# Fitting a helical minibinder to a STAS/SEC14 domain protein

This site asks a binder to do two kinds of chemistry at once. Its prolines, valines and leucine offer nonpolar surface to cover, but acids and arginines lie alongside, and burying those without a partner is costly. The target is a STAS/SEC14 domain-containing protein from Polyangia, possibly just one domain of it. All structures and outcomes here come from computation, not experiment.

Target sequence: MYTINNAVGALVEIRIWTPVTVEEAGAWSRDHDRVVDGVADTYVCFVDLVGATVFPPGAVEAYTAVMRDEPRLRRTGILLGTSAVQSLQVDRMLRDASNPVRRAYRDPLELLAWLDPVLGPLERVRLRSVMRQHGHVTELAHG

Starting binder, 73 residues: QRRKRRRSARKRESAEERRRRLLEWFLEAAKLFAKLAKMIKSSKDGESAYIEEQIREVEQYFRWLLEEMRRSQ

Here is the predicted structure of the unmutated complex.
């Protein structure tokens, strides 16, 4: 299962839950292309993997292929779940795509600090709202 | 430029290169499995359920990797 959308400015919001099939990762790749094509200039990506565990190798390959072809990406923040295998897979994808603008975090506050410098005020408010809605943070009233 | 973004012309991985990569993935997962097995031997109350779940995830990952390696022959 996945969602991907661009609700505010240049912020692209991705959420993935397991189970994931290789076919689903293919569908995700096409939806990702459609959503980022709708952003006028550069985009900033938030990826929520907290509901995900292990990805099939074909899905990892599909995600990595997209990551290699993101010339308009300014930064990505990936929020990791508790799966050790997921962490291994994400680390490998980041190495293979070899772009330092992508970082993965277990702490949502560190992720916010990574993305905030490249977000405008409305995008920052939206990102915090999404994180609160997903249950990752409980207090962000000073947004 | 837009066509290039959608259809990156990255050189195709050979069958041998893919098998070597899958073996590396398998070896990384095997190291993780060994670490988890040690942790369950020394785990305290409340930790073993989480560690056992991680071991099952590694087992699922092994199954997928072995299947991919078989297809790469």
């Amino acid at each position: 299962m996945y969602t991907i959308n661009n609700a505010v400015g240049a912020l692209v919001e991705i959420r993935i839950w397991t189970p994931v099939t290789v076919e689903e990762a293919g569908a995700w790749s096409r939806d990702h292309d459609r959503v980022v094509d709708g952003v006028a200039d550069t985009y900033v990506c938030f990826v929520d993997l907290v509901g995900a565990t292990v990805f099939p190798p074909g899905a990892v390959e599909a995600y990595t292929a997209v990551m290699r072809d993101e010339p308009r990406l300014r930064r990505t923040g990936i929020l990791l779940g508790t799966s050790a295998v997921q962490s291994l897979q994400v680390d490998r994808m980041l190495r293979d795509a070899s772009n330092p603008v992508r970082r993965a975090y277990r702490d949502p506050l560190e992720l916010l600090a990574w993305l905030d410098p490249v977000l405008g005020p409305l995008e920052r408010v939206r990102l915090r709202s999404v994180m609160r809605q997903h249950g990752h943070v409980t207090e962000l009233a000073h947004g | 430029q837009r066509r290039k973004r959608r259809r990156s012309a990255r050189k195709r991985e050979s069958a041998e290169e893919r098998r070597r990569r899958l073996l590396e993935w398998f070896l990384e997962a095997a190291k993780l499995f060994a670490k988890l097995a040690k942790m369950i031997k020394s785990s305290k109350d409340g930790e073993s359920a989480y560690i056992e779940e991680q071991i099952r995830e590694v087992e699922q990952y092994f199954r997928w990797l072995l299947e991919e390696m078989r297809r790469s022959q």

The binder initially docks mostly through its second and third helices. Its Trp25, Leu32, Val58, Tyr61, Trp64 and Leu65 cover nonpolar surface, while its Arg18 and Arg21 pair with target Glu61. Every mutation below is in the binder, and each mutant is built on the running best.

## Glutamate 17 to lysine, glutamate 28 to aspartate, lysine 44 to glycine

For the binder carrying these mutations, predicted association with the target is favored over the starting design. Only position 28, in helix 2, makes steady contact. The shorter aspartate keeps the packing on target Leu88 and the salt bridge to target Arg92, but gives up target Arg95. Binder Glu24 now also pairs with that Arg92, while binder Tyr61 loses its hydrogen bond to it. The extra charge pairing may help, though no mutation is isolated. All three carry forward.

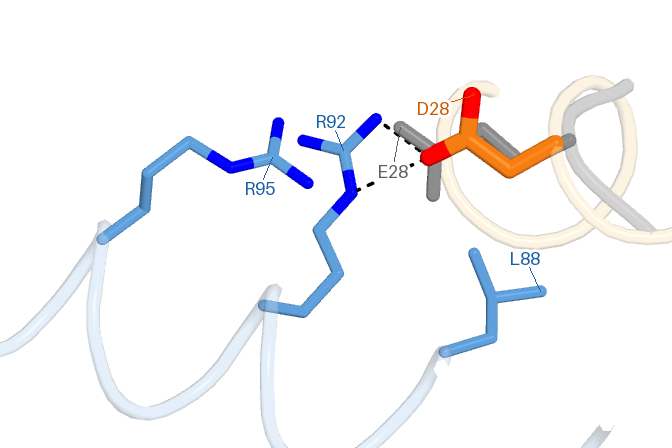
Glutamate 28 to aspartate by target Leu88, Arg92 and Arg95, with the old side chain gray, the new one orange and the target blue. Dashes in these pictures mark polar contacts in a single prediction; the text goes by what most predictions agree on, which may be fewer bonds.

## Glutamine 1 to methionine, arginine 3 to alanine, glutamate 57 to leucine

If these are introduced, the computed verdict for binding is severe impairment. Positions 1 and 3 have no steady contact before or after. In helix 3, Leu57 trades a hydrogen bond to target Ser83 for packing on target Val54 and Val85, keeping target Thr53. The pose shifts, and binder Arg18 loses its salt bridge to target Glu61. The local contacts don't explain so large a drop.

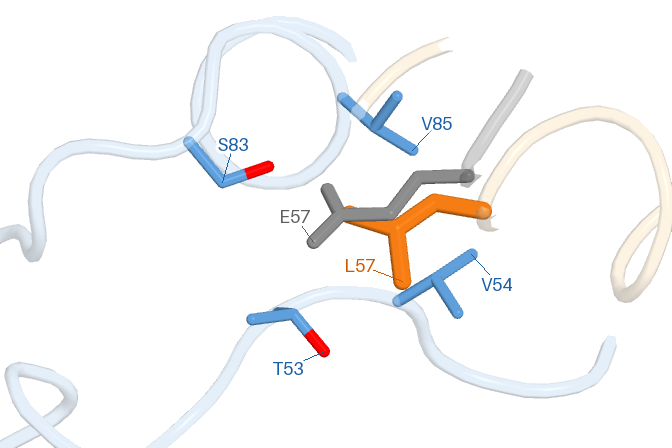
Glutamate 57 to leucine beside target Thr53, Val54, Ser83 and Val85.

## Arginine 10 to methionine, arginine 18 to glutamine, arginine 21 to isoleucine

Predicted affinity, with the running best as reference, decreases sharply. Binder Arg10 had rested on target Ala65, and binder Arg18 and Arg21 had paired with target Glu61. None of the replacements holds a contact, and the binder moves. Taking both positive partners away from that glutamate is the likeliest cause.

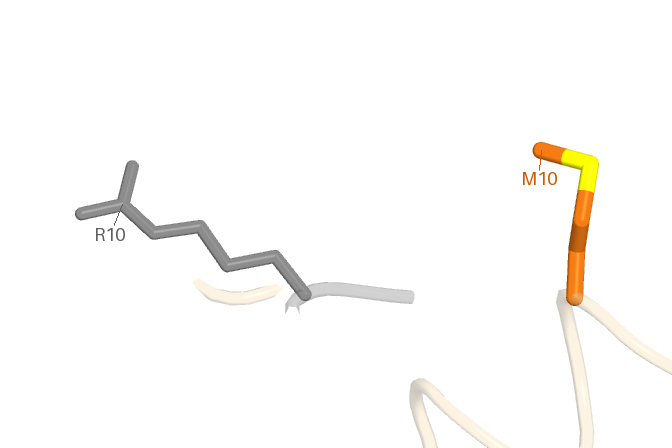
Arginine 10 to methionine, with the old binder laid onto the new pose and no target residue close enough to draw.

## Arginine 5 to glutamine, tyrosine 61 to lysine, glutamate 68 to lysine

Checked in silico, this mutant looks like a major downgrade, with no reliable docking. Binder Arg5 had only grazed target Asp69, and binder Glu68 had leaned on target Pro57. Binder Tyr61 had covered target Val54, Val85 and Gln89, so I suspect the trouble is a flexible, charged side chain where a ring had shielded valines.

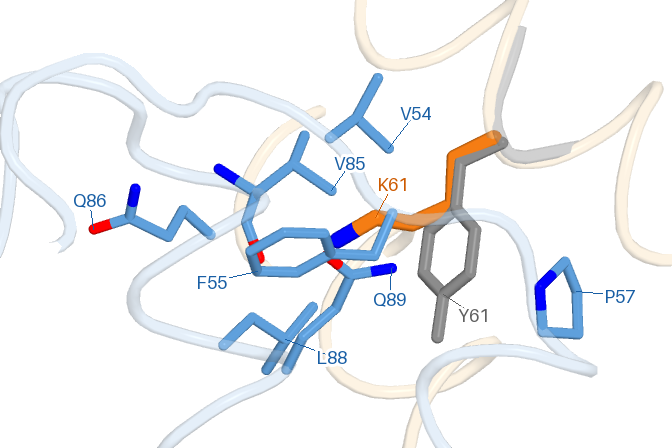
Tyrosine 61 to lysine, laid onto the earlier pose, near target Val54, Val85 and Gln89.

## Arginine 2 to glutamate, arginine 10 to proline, arginine 21 to tyrosine, glutamate 24 to glutamine

Think of this set as a large predicted downgrade to binding. Positions 2 and 10 let go of target Asp33 and Ala65. The new Tyr21 lies against target Glu61 and Arg92, and Gln24 against that same arginine, but both positions forfeit their salt bridges and the pose shifts. Neutral packing seems a poor substitute for charge pairing, and proline may also disrupt helix 1.

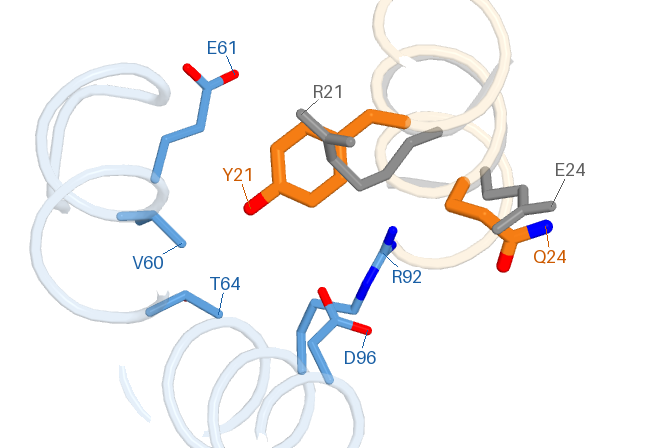
Arginine 21 to tyrosine and glutamate 24 to glutamine near target Glu61 and Arg92.

## Arginine 21 to lysine, glutamate 24 to aspartate, leucine 32 to isoleucine, tyrosine 50 to histidine

Following these mutations, the modelled complex is much less stable. They look conservative, yet Lys21 loses target Glu61, Asp24 hardly reaches target Arg92, and His50 only brushes target Thr82, whose backbone the tyrosine had hydrogen-bonded. As the pose shifts, position 32 swaps target Ala84 for Leu88 while keeping Val85. Reach and shape apparently matter even when charge is preserved.

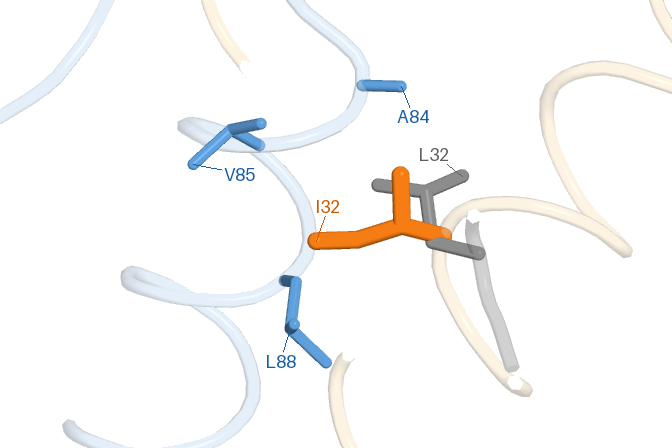
Leucine 32 to isoleucine beside target Ala84, Val85 and Leu88.

## Tyrosine 50 to phenylalanine, glutamate 57 to leucine, glutamate 68 to alanine

This mutant's predicted association with the target is favored over the running best. All three helix 3 positions keep their packing: Phe50 on target Thr82, Leu57 on target Thr53 and Ala68 on target Pro57. Hydrogen bonds to target Thr82 and Ser83 disappear, so they seem dispensable. Removing two acids from a largely nonpolar face may make it easier to bury. Leu57 also appeared in an earlier mutant that fared badly, so its effect cannot be read apart from its companions. All three carry forward.

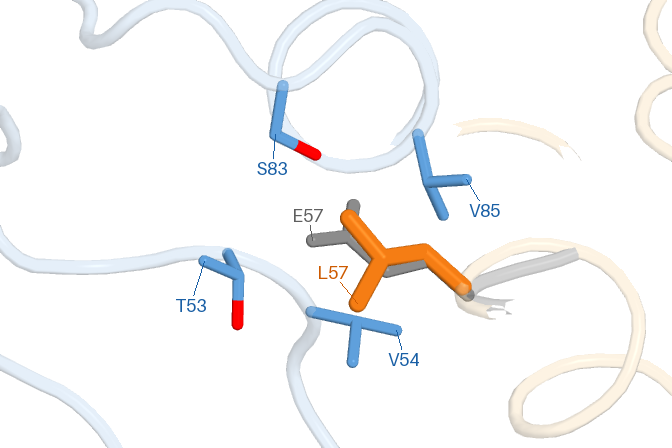
Glutamate 57 to leucine with target Thr53, Val54, Ser83 and Val85.

## Arginine 6 to lysine, tryptophan 25 to lysine, tyrosine 61 to leucine, leucine 65 to threonine

With these introduced, the predicted verdict is heavy impairment, and no dependable pose emerges. Binder Arg6 had no steady contact, but binder Trp25 had spanned target Pro57, Val60, Glu61 and Arg92. Binder Tyr61 had covered the target's Val54 and Val85, and binder Leu65 its Pro57. Shrinking all three probably removes too much of the nonpolar center.

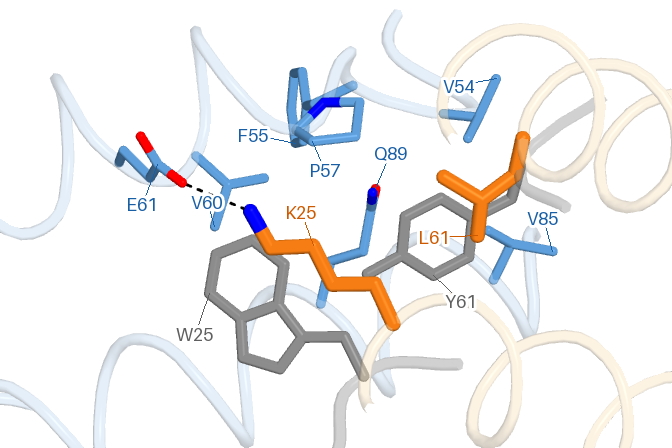
Tyrosine 61 to leucine and tryptophan 25 to lysine near target Val54, Pro57, Val60, Glu61 and Val85.

## Arginine 6 to methionine, leucine 57 to tyrosine, valine 58 to leucine, tyrosine 61 to phenylalanine

Computed affinity decreases relative to the running best. Met6 makes no steady contact. Tyr57 adds target Ser83 and Val85 to its packing, Leu58 stays on that valine, and Phe61 exchanges target Gln89 for Pro57. Meanwhile binder Trp25 leaves target Pro57, and binder Arg18 loses target Glu61. Added bulk on helix 3 may be unseating helix 2.

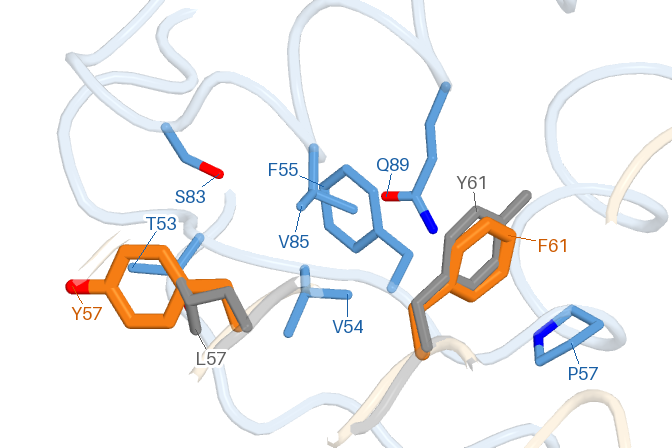
Tyrosine 61 to phenylalanine and leucine 57 to tyrosine near target Thr53, Pro57, Ser83, Val85 and Gln89.

## Leucine 32 to serine, tyrosine 61 to lysine, leucine 65 to threonine

In silico, this looks like a steep downgrade, with no trustworthy placement. Binder Leu32 had covered target Ala84, Val85 and Leu88, binder Tyr61 had shared that valine, and binder Leu65 had sat on target Pro57. Polar replacements presumably offer these surfaces little in return for the water they displace.

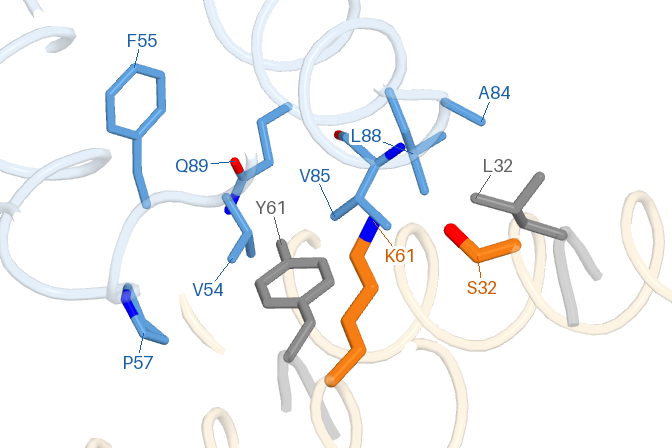
Tyrosine 61 to lysine and leucine 32 to serine, laid onto the earlier pose, near target Val54, Ala84, Val85 and Leu88.

## Arginine 21 to tyrosine, glutamine 54 to histidine, glutamine 60 to glutamate

Count these as a large downgrade to predicted binding, again without a credible pose. Binder Arg21 had paired with target Glu61, binder Gln54 had hydrogen-bonded to the backbone of target Ala84, and binder Gln60 had skimmed target Val54. Tyrosine cannot supply the charge, and histidine may miss the backbone geometry.

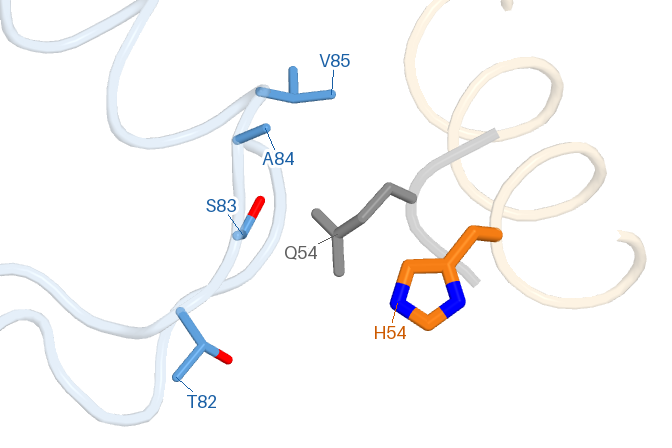
Glutamine 54 to histidine, laid onto the earlier pose, beside target Thr82, Ser83, Ala84 and Val85.

## Phenylalanine 50 to tyrosine, valine 58 to tryptophan, tryptophan 64 to proline

After these mutations, the complex is predicted to be far less stable, and its arrangement is uncertain. Tyr50 merely restores the original residue by target Thr82. More probably, Trp58 crowds target Val85, or Pro64 kinks helix 3 while removing the ring that covered target Val54, Phe55, Pro56 and Pro57.

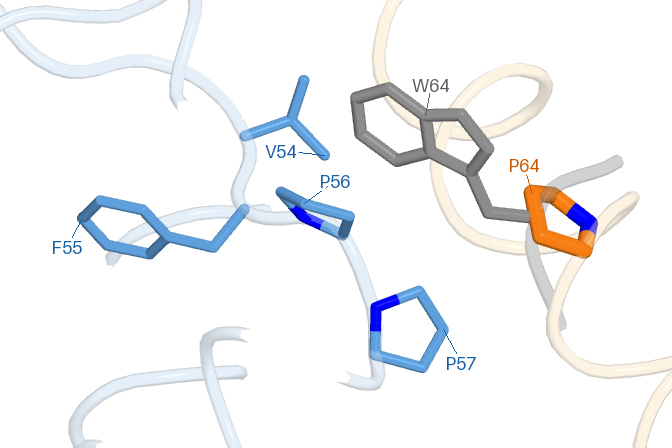
Tryptophan 64 to proline beside target Val54, Phe55, Pro56 and Pro57.

## Arginine 3 to isoleucine, arginine 6 to glycine, glutamate 24 to proline, leucine 57 to asparagine

For this mutant, modelled association is disfavored relative to the running best. Positions 3 and 6 stay out of steady contact. Pro24 has a backbone hydrogen bond to target Arg92 in place of the salt bridge, and position 57 moves from target Thr53 onto Val54 and Val85. Binder Arg18 also releases target Glu61. Weaker charge pairing and a polar amide against valines could both contribute.

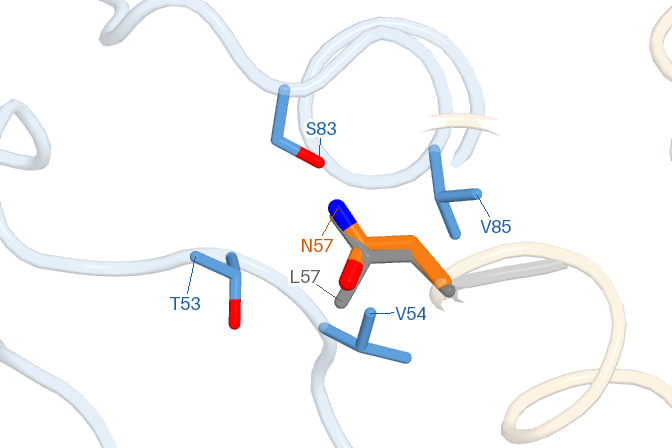
Leucine 57 to asparagine beside target Thr53, Val54, Ser83 and Val85.

## Arginine 2 to glutamate, arginine 10 to glutamine, leucine 32 to asparagine, leucine 65 to phenylalanine

Introduce these, and the computed verdict is serious impairment, with no convincing pose. Neither binder arginine has a steady contact in the running best, which points toward the leucines. Asn32 would put an amide on target Ala84, Val85 and Leu88, and Phe65 may be too bulky against target Pro57.

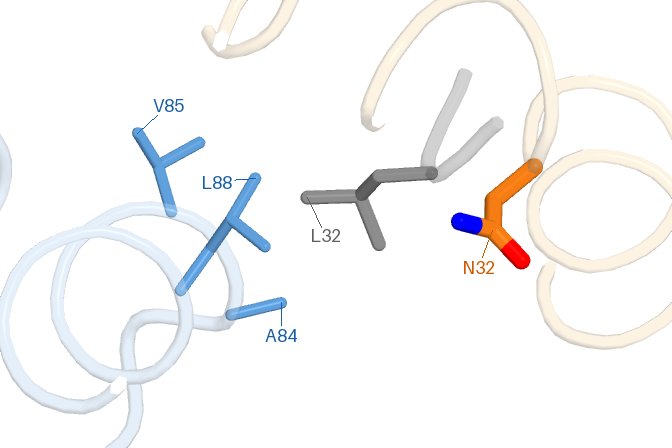
Leucine 32 to asparagine, laid onto the earlier pose, beside target Ala84, Val85 and Leu88.

## Arginine 2 to alanine, arginine 18 to lysine, alanine 29 to proline

Expected affinity falls steeply against the running best. Position 2 remains out of contact, and Lys18 preserves the salt bridge to target Glu61. Binder Ala29 had only just reached target Leu88, but a proline there plausibly distorts helix 2. Consistent with that, the pose shifts: binder Trp25 leaves target Pro57 and Glu61, and binder Asp28 leaves target Leu88.

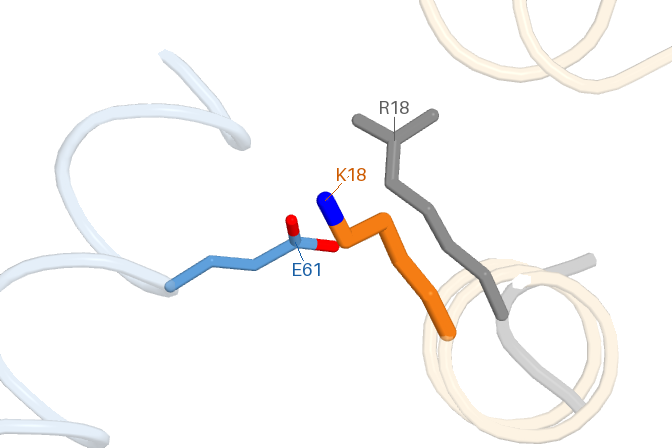
Arginine 18 to lysine beside target Glu61.

## Arginine 2 to threonine, arginine 10 to leucine, tryptophan 25 to phenylalanine

Checked computationally, this one looks like a big downgrade. Positions 2 and 10 have no steady contact either way. Phe25 holds none of the tryptophan's contacts with target Pro57, Val60, Glu61 and Arg92. The binder shifts, and its Arg18 and Arg21 both lose their salt bridges to target Glu61. The smaller ring seems unable to anchor helix 2.

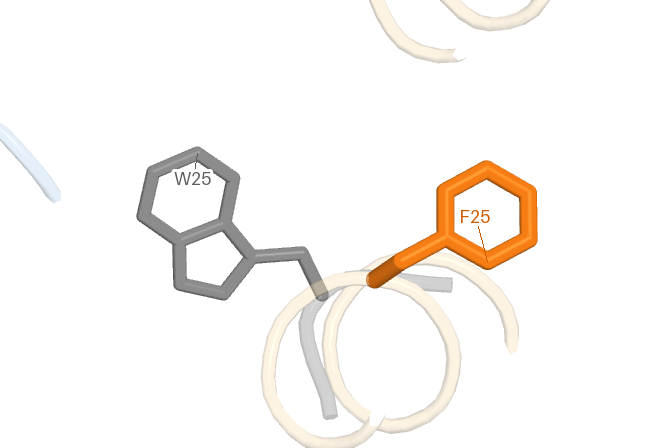
Tryptophan 25 to phenylalanine, with the old binder laid onto the new pose and no target residue near enough to draw.

## Arginine 3 to alanine, lysine 4 to glutamate, arginine 7 to leucine, arginine 10 to leucine

Think of these as a predicted upgrade to binding. All four helix 1 positions go from no steady contact to engaging the target. Ala3 packs on target Ser29 and Arg30, and its backbone hydrogen-bonds to target Asp33. Glu4 pairs with target Arg30, Leu7 lies on target Gly26, and Leu10 rests on target Glu61 and Ala62. The binder's unchanged Arg2 and Arg6 now reach target Asp33 and Ser29, respectively.

Thinning out the crowded positive charges probably lets this helix settle. Ala3 and Leu10 each appeared earlier without making contact, so the combination gets the credit. All four carry forward.

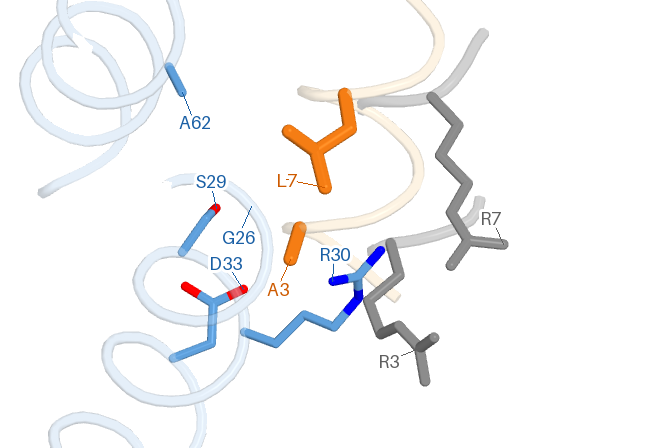
Arginine 3 to alanine and arginine 7 to leucine, with the old binder laid onto the new pose, near target Gly26, Ser29, Arg30 and Asp33.

## Arginine 2 to alanine, glutamate 13 to aspartate, arginine 18 to glutamate, phenylalanine 50 to tryptophan

Following these mutations, the computed complex is much less stable. Ala2 drops the salt bridges to target Asp33 and Asp37, and binder Ala3 loses its hold too. Glu18 reverses a charge that had paired with target Glu61. Asp13 escapes a like-charge approach to that glutamate, and Trp50 trades packing on target Thr82 for a hydrogen bond to its backbone, but these apparently cannot offset the lost arginines.

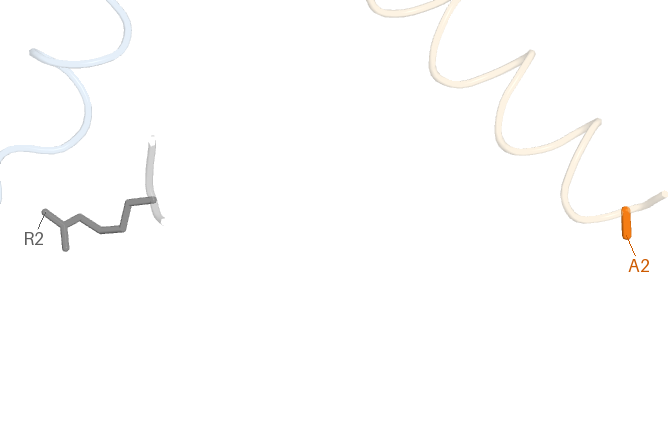
Arginine 2 to alanine, with the old binder laid onto the new pose and no target residue within drawing range.

## What this target wants from a binder

The overall best combines Lys17, Asp28 and Gly44, then Phe50, Leu57 and Ala68, then Ala3, Glu4, Leu7 and Leu10. It is predicted to bind far better than the start, with a confidently modelled interface.

Final binder: QRAERRLSALKRESAEKRRRRLLEWFLDAAKLFAKLAKMIKSSGDGESAFIEEQIRLVEQYFRWLLEAMRRSQ

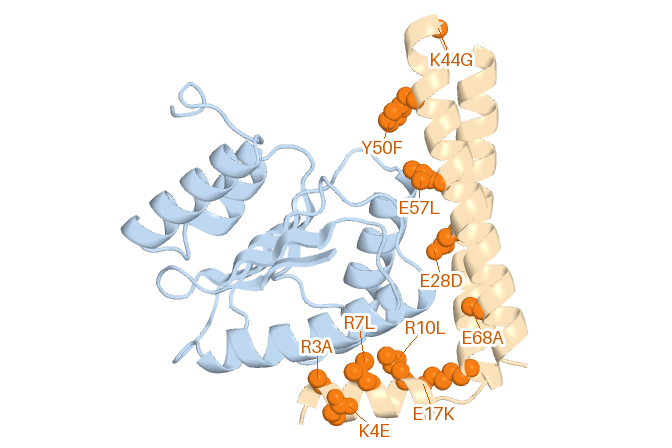
The whole final complex, target pale blue and binder pale orange, with side chains that differ from the start as orange spheres.

Mutations always came in groups, so preferences at single positions are inferences. The predictions favor a well-fitted nonpolar center: the binder's large Trp25, Tyr61 and Trp64 rings over target Val54 through Val60, with binder Leu32, Val58 and Leu65 covering target Val85, Leu88 and Pro57. At the margin they favor nonpolar residues at binder positions 50, 57 and 68, while retaining binder Gln54 against the backbone of target Ala84.

Around that center, they favor matched charges: binder Arg18 and Arg21 for target Glu61, and binder Glu24 and Asp28 for target Arg92. Helix 1 does best with small or aliphatic side chains at positions 3, 7 and 10, an acid at 4 for target Arg30, and arginines at 2 and 6 for target Asp33, Asp37 and Asp69.

The predictions argue against polar residues in the center, smaller side chains in place of its aromatic rings, extra bulk near target Val85, prolines within the helices, and removing the charged partners of target Glu61 and Arg92.